Student: The target is a WYL domain-containing protein from Pseudomonadota.

Target sequence: MNEMSSPVETARSGPPPSPATIFEAIVKQQAVAASYNRGEVTLAPHVIYTRHDEIYVDAITLDRDGRPPKEEKLGAFKLSGLAGLRITPRRFTPSALFDPKDKRYEGTLLMAVEQG

Starting antibody Fv: VH: EVQLVESGGGLVQPGGSLRLSCAASGFTLSSVIMNWVRQAPGKGLEWVGEIFSAKRVVTTHYAESVKGRFTISRDDSKNSLYLQMNSLKTEDTAVYYCARQIFGMDSKGTFLNYLDPWGQGTTVTVSS VL: DIVMTQTPLSLSVTPGQPASISCKSSQSLVRSEEYTNLNWVLQKPGQSPQRLIYEVSNRFSGVPDRFSGSGSGTDFTLKISRVEAEDVGVYYCMQSYEGITFGQGTKLEIK

This is the structural model for those sequences.
Amino acid sequence: MNEMSSPVETARSGPPPSPATIFEAIVKQQAVAASYNRGEVTLAPHVIYTRHDEIYVDAITLDRDGRPPKEEKLGAFKLSGLAGLRITPRRFTPSALFDPKDKRYEGTLLMAVEQG
Amino acid sequence: EVQLVESGGGLVQPGGSLRLSCAASGFTLSSVIMNWVRQAPGKGLEWVGEIFSAKRVVTTHYAESVKGRFTISRDDSKNSLYLQMNSLKTEDTAVYYCARQIFGMDSKGTFLNYLDPWGQGTTVTVSS
Amino acid sequence: DIVMTQTPLSLSVTPGQPASISCKSSQSLVRSEEYTNLNWVLQKPGQSPQRLIYEVSNRFSGVPDRFSGSGSGTDFTLKISRVEAEDVGVYYCMQSYEGITFGQGTKLEIK
């Protein structure tokens, strides 16, 4: 029995990622900041769900390495890879790119932004 | 009715180990953040750690004071979570509570992030 | 780590008189103008902790209106306008801004 998976965590720039931070950000509709794949990102999290035995967050990237993205995109982010994850003062409104009825969320959705 | 019942407390020597249990009823542990909180004799409440689980995904986080010595796990078939305590110290003496964390909004749009319910607690005494 | 400091640590109150409990955080608990991650918890004698106040000033269902919370930033106060015998217990402020930490608790007793 796999009692608990304890990934090797590096305390580079803040507390380890927790689903609690994403739950709060989704409810409050506030952007989060983190290091991801060696870059600094500011994300608008829209949904947290499970996929392939991992927790994922689909989010709109608002900023990457201090620069806004060329085009709006709903990307998938592995929670365990969001180092130094924290909520920022920046509010967002849900993007039309997010479809809560997408099949990837069927039976795996944990929480999503309210759209309306 | 939603309830949490802790068990497994007792007397243990410094350096020893002990495993606490928290049985949940009235809700399932899946997709819920659960917390362990302790209270030393005559002292206040101290957060120990959290566990989140959904399907086969499990994440945990710990207070610095217990990191590396304490491990939180769960058993879905028994709707229970556990606190494995190793390398116990006298300062680990406390009543240990499990508590469910709730996130949401009230009807006025006010954010909710709180612990409810709490179990009755189980006492751990670490003494030579 | 966010340190929560409560004062006083103990107080005795004559029934019907007011009580006031201060809680100070080591850093601001404000994430935005709309949200402050500060709650109050009550532990009655021989019981487990229970919810009391959320987001600084909002009473949970079943909490009497003699309880009121206030404050902002780093300084918070819980007041009981007219203490009753059933209000005896230990009151904790709790932050959920970064992890969860509690104040030391304030023991309220009846004279």

Tutor: Every structure and binding outcome we discuss is a computational prediction rather than a measurement.

Student: Numbering each chain sequentially, what does F to Y at heavy-chain position 52 do?

Tutor: The mutant ranks worse than the start. In CDR-H2, F52 lies against target P19, F23, I55 and L110. The tyrosine mutant cannot be placed reliably, so we can only infer that a hydroxyl is unwelcome in this nonpolar patch.

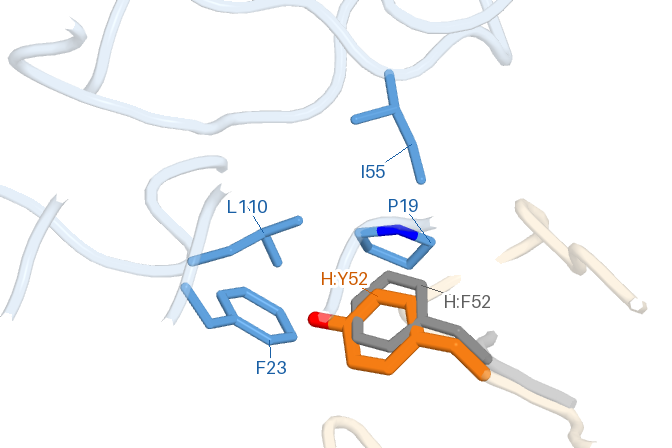
F to Y at heavy-chain position 52, with the old side chain gray, the new one orange, and target P19, F23, I55 and L110 blue. Each close-up shows one of several predicted models, with close polar atoms joined by dashes; the text follows the consensus of the predictions, so the two can differ.

Student: What about F to D at heavy-chain position 111?

Tutor: That is a large predicted loss. This CDR-H3 ring covers E24, V27 and K28 on a target helix. No dependable structure emerges for the mutant, but aspartate presumably gives up that packing and brings negative charge near target E24.

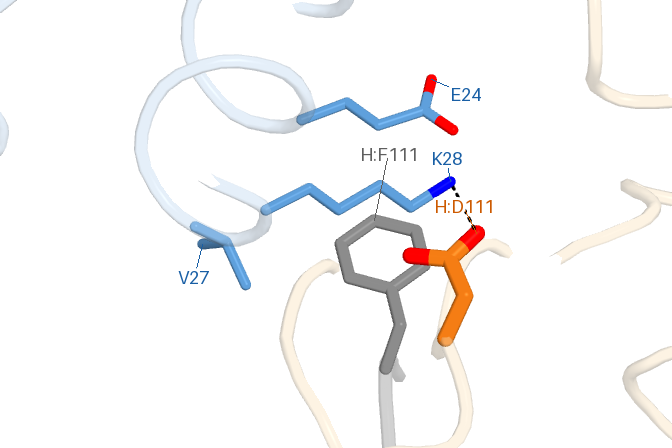
F to D at heavy-chain position 111, with target E24, V27 and K28.

Student: And M to K at heavy-chain position 105?

Tutor: Predicted binding is improved, and this mutant becomes the incumbent. The CDR-H3 methionine rests on target V27. Lysine keeps that contact and adds a hydrogen bond to the V27 backbone, so a long chain with a charged tip seems to suit this spot.

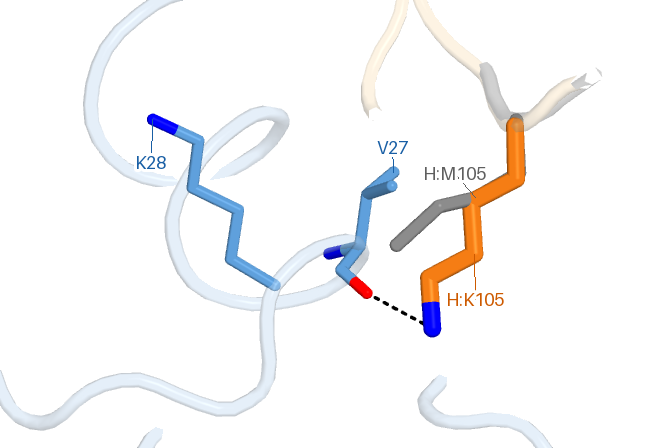
M to K at heavy-chain position 105, with target V27 and K28.

Student: How does S to I at light-chain position 32 fare?

Tutor: It ranks worse than the incumbent. The CDR-L1 serine only grazes target Q30, P89 and R91, whereas isoleucine presses against the loop residues I87, T88 and P89. The added packing leaves the loss unexplained.

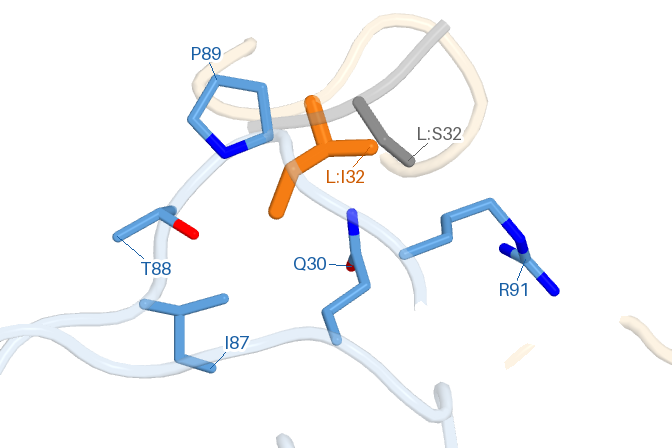
S to I at light-chain position 32, with target Q30, I87, T88, P89 and R91.

Student: What happens with V to F at heavy-chain position 57?

Tutor: The mutant is predicted to bind more weakly. In CDR-H2, valine fits against target T50, D53, E54 and I55. Phenylalanine loses T50, although heavy-chain A54 now reaches target L110. The ring may be too bulky to sit as valine does.

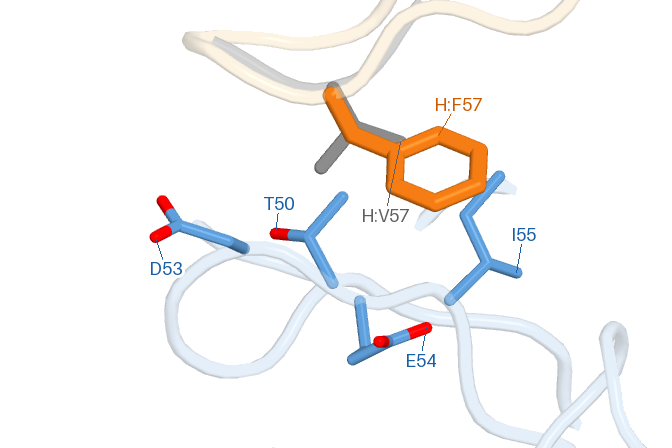
V to F at heavy-chain position 57, with target T50, D53, E54 and I55.

Student: And T to V at heavy-chain position 59?

Tutor: This is a predicted gain, carried forward alongside heavy-chain K105. The CDR-H2 threonine merely brushes target P19 and I55, while valine settles onto P19. Exchanging a hydroxyl for a methyl preserves the branched shape and probably suits the nonpolar proline ring better.

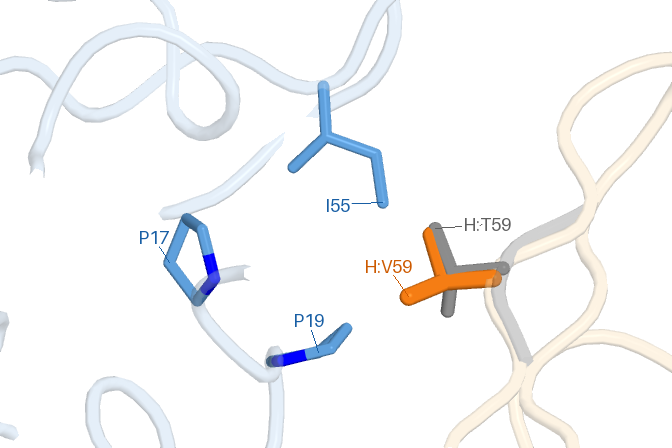
T to V at heavy-chain position 59, with target P17, P19 and I55.

Student: What does I to V at heavy-chain position 33 do?

Tutor: Predicted binding is reduced. This CDR-H1 isoleucine contacts target A20 and F23, but valine retains only F23. Being a carbon shorter, it apparently cannot span both helix residues.

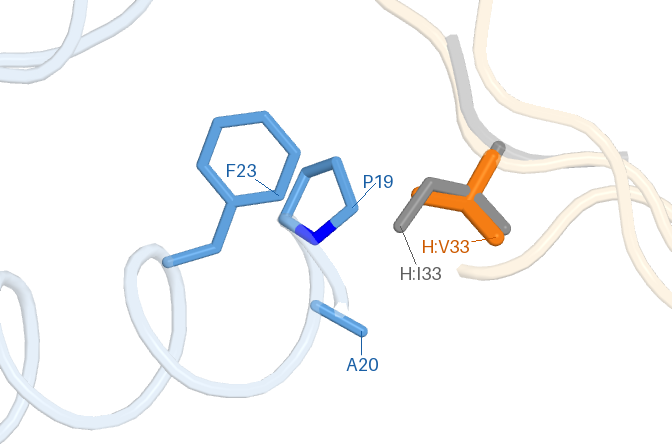
I to V at heavy-chain position 33, with target P19, A20 and F23.

Student: How about F to E at heavy-chain position 111?

Tutor: It ranks far worse. Glutamate still meets target V27 and K28 but loses the ring's contact with E24. Light-chain R31 also loses its salt bridge to E24, and heavy-chain K105 its hydrogen bond to the target backbone. New contacts, including a hydrogen bond from heavy-chain N113 to E24, do not compensate. Together with the aspartate result, this suggests that an acid is a poor substitute for a ring beside target E24.

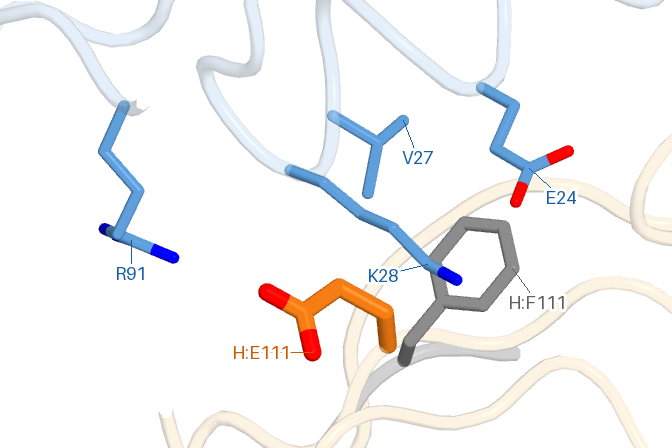
F to E at heavy-chain position 111, with target E24, V27, K28 and R91.

Student: And K to M at heavy-chain position 105?

Tutor: Restoring methionine is predicted to be deleterious, so lysine stays. Contact with target V27 survives, but the hydrogen bond to its backbone disappears, which again points to the value of lysine's amino group.

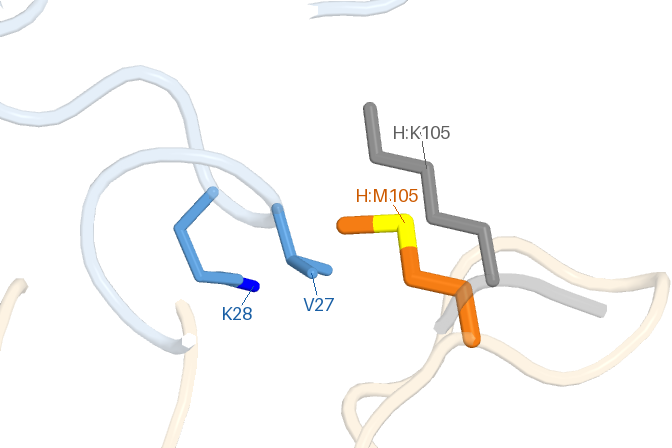
K to M at heavy-chain position 105, with target V27 and K28.

Student: What about N to L at light-chain position 37?

Tutor: The mutant is predicted to bind more tightly and becomes the incumbent. The CDR-L1 asparagine hydrogen-bonds to target E24 and K28, whereas leucine hardly reaches E24. Meanwhile, light-chain S32 gains hydrogen bonds to target Q30 and the T88 backbone, plus contact with P89, and light-chain R31 no longer sits near the like charge of target K28.

Against that, hydrogen bonds vanish between heavy-chain K105 and the target V27 backbone, and between the light-chain R31 backbone and target Q30. The benefit may therefore come indirectly, from the loop settling differently.

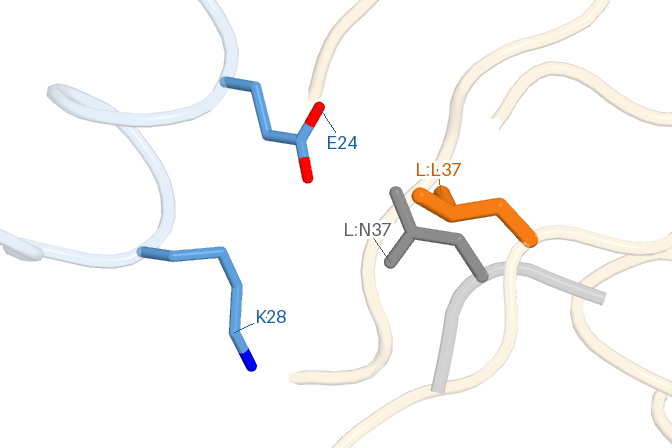
N to L at light-chain position 37, with target E24 and K28.

Student: How does R to N at light-chain position 31 fare?

Tutor: Predicted binding is sharply reduced. Arginine forms a salt bridge with target E24 and leans on I87. The shorter, neutral asparagine holds no lasting contact, and neighboring light-chain S32 loses its hold on target Q30, T88 and P89, although heavy-chain K105 regains its hydrogen bond.

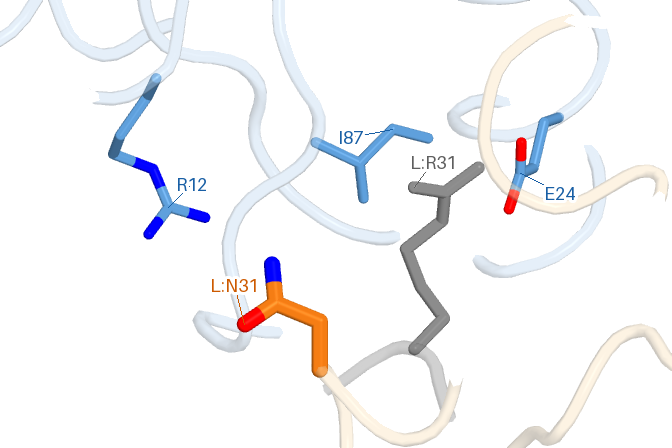
R to N at light-chain position 31, with target R12, E24 and I87.

Student: And R to K at light-chain position 31?

Tutor: This too is a large predicted loss. Lysine keeps the charge yet engages neither target E24 nor I87 steadily. The heavy-chain K105 hydrogen bond returns, but light-chain S32, E34 and Y35 lose contacts with target T88, K28 and E24, respectively. Charge alone seems insufficient, and arginine's reach and flat guanidinium group probably matter.

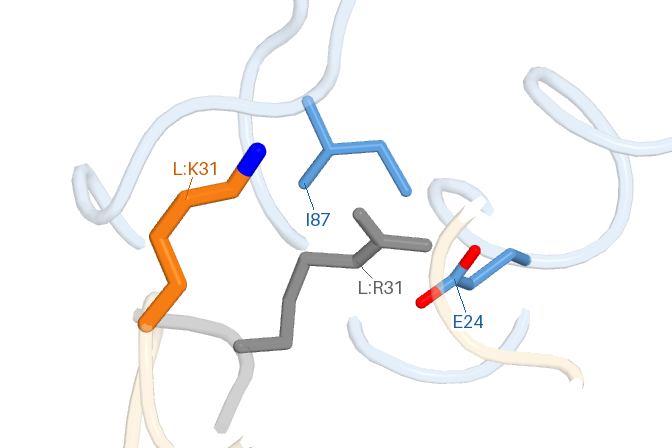
R to K at light-chain position 31, with target E24 and I87.

Student: What does S to M at light-chain position 32 do?

Tutor: It ranks worse. Methionine spreads over target Q30, I87, T88 and P89 but forfeits serine's hydrogen bonds to Q30 and the T88 backbone. Isoleucine ranks worse even in a design lacking those bonds, so small size may matter as well as the hydroxyl.

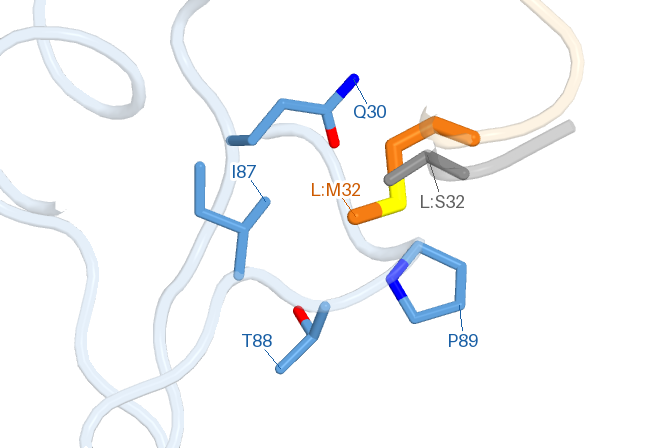
S to M at light-chain position 32, with target Q30, I87, T88 and P89.

Student: How about Y to F at light-chain position 35?

Tutor: The mutation is predicted to be strongly deleterious. This CDR-L1 tyrosine hydrogen-bonds to target E24 and Q30 while lying against E24 and K28. Phenylalanine keeps only K28. Light-chain S32 and heavy-chain H61 also lose hydrogen bonds, though light-chain E98 picks up target P15. The hydroxyl appears to anchor a wider polar network.

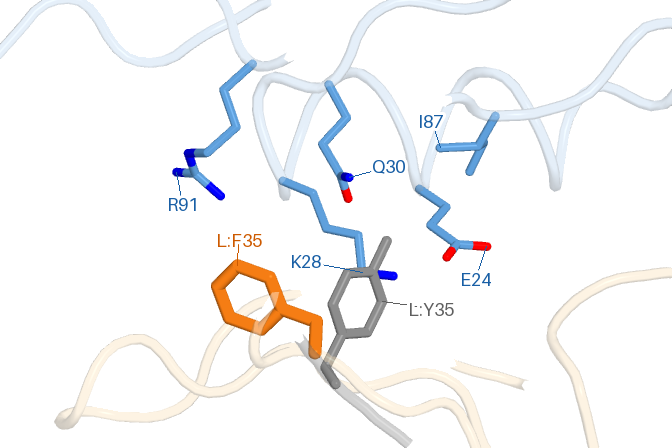
Y to F at light-chain position 35, with target E24, K28, Q30, I87 and R91.

Student: What happens with G to V at heavy-chain position 104?

Tutor: Predicted binding is reduced. Both residues only skim target V27, so the contacts offer no explanation. CDR-H3 may need a backbone shape that glycine adopts more easily.

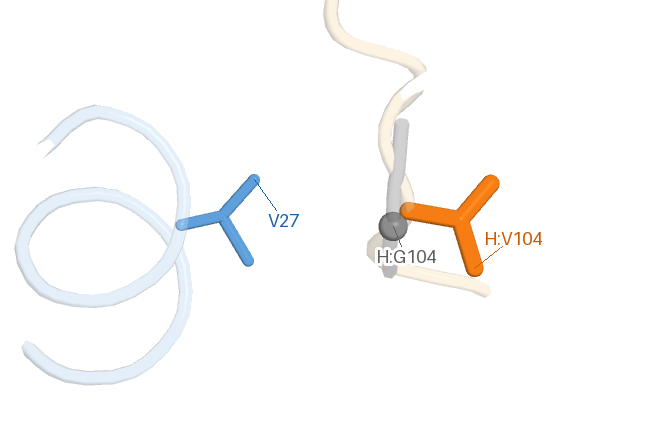
G to V at heavy-chain position 104, with target V27.

Student: Which design ranks best overall?

Tutor: The incumbent, combining M to K at heavy-chain position 105, T to V at heavy-chain position 59 and N to L at light-chain position 37. It ranks far better than the start. In its confidently modelled interface, heavy-chain K105 rests on target V27 and forms a salt bridge with E114.

Its sequence: VH: EVQLVESGGGLVQPGGSLRLSCAASGFTLSSVIMNWVRQAPGKGLEWVGEIFSAKRVVVTHYAESVKGRFTISRDDSKNSLYLQMNSLKTEDTAVYYCARQIFGKDSKGTFLNYLDPWGQGTTVTVSS VL: DIVMTQTPLSLSVTPGQPASISCKSSQSLVRSEEYTLLNWVLQKPGQSPQRLIYEVSNRFSGVPDRFSGSGSGTDFTLKISRVEAEDVGVYYCMQSYEGITFGQGTKLEIK

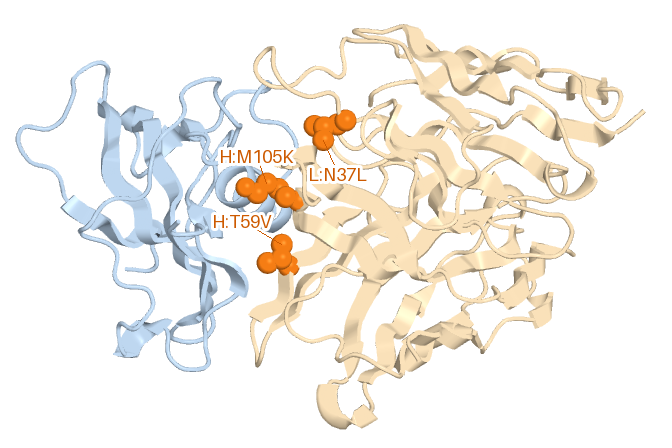
The whole final complex, with the target pale blue, the binder pale orange and side chains that differ from the start as orange spheres.

Student: What does this target want from a binder?

Tutor: In the heavy chain, the predictions favor fitted nonpolar side chains: I33, F52 and V59 around the target's P19, A20 and F23 patch, compact V57 against target T50 and I55, and aromatic F111 across target E24, V27 and K28. They also prefer lysine at position 105 and glycine at 104.

In the light chain, they favor specific polar contacts: R31 with target E24, the Y35 hydroxyl with target E24 and Q30, and small S32 with target Q30 and the T88 backbone. Leucine is preferred at position 37 despite little direct contact.

The largest predicted losses come from placing an acid at heavy-chain position 111, replacing light-chain R31, or removing the light-chain Y35 hydroxyl. The predictions also discourage extra bulk at light-chain position 32 or heavy-chain position 57, a hydroxyl on heavy-chain F52, and shortening heavy-chain I33.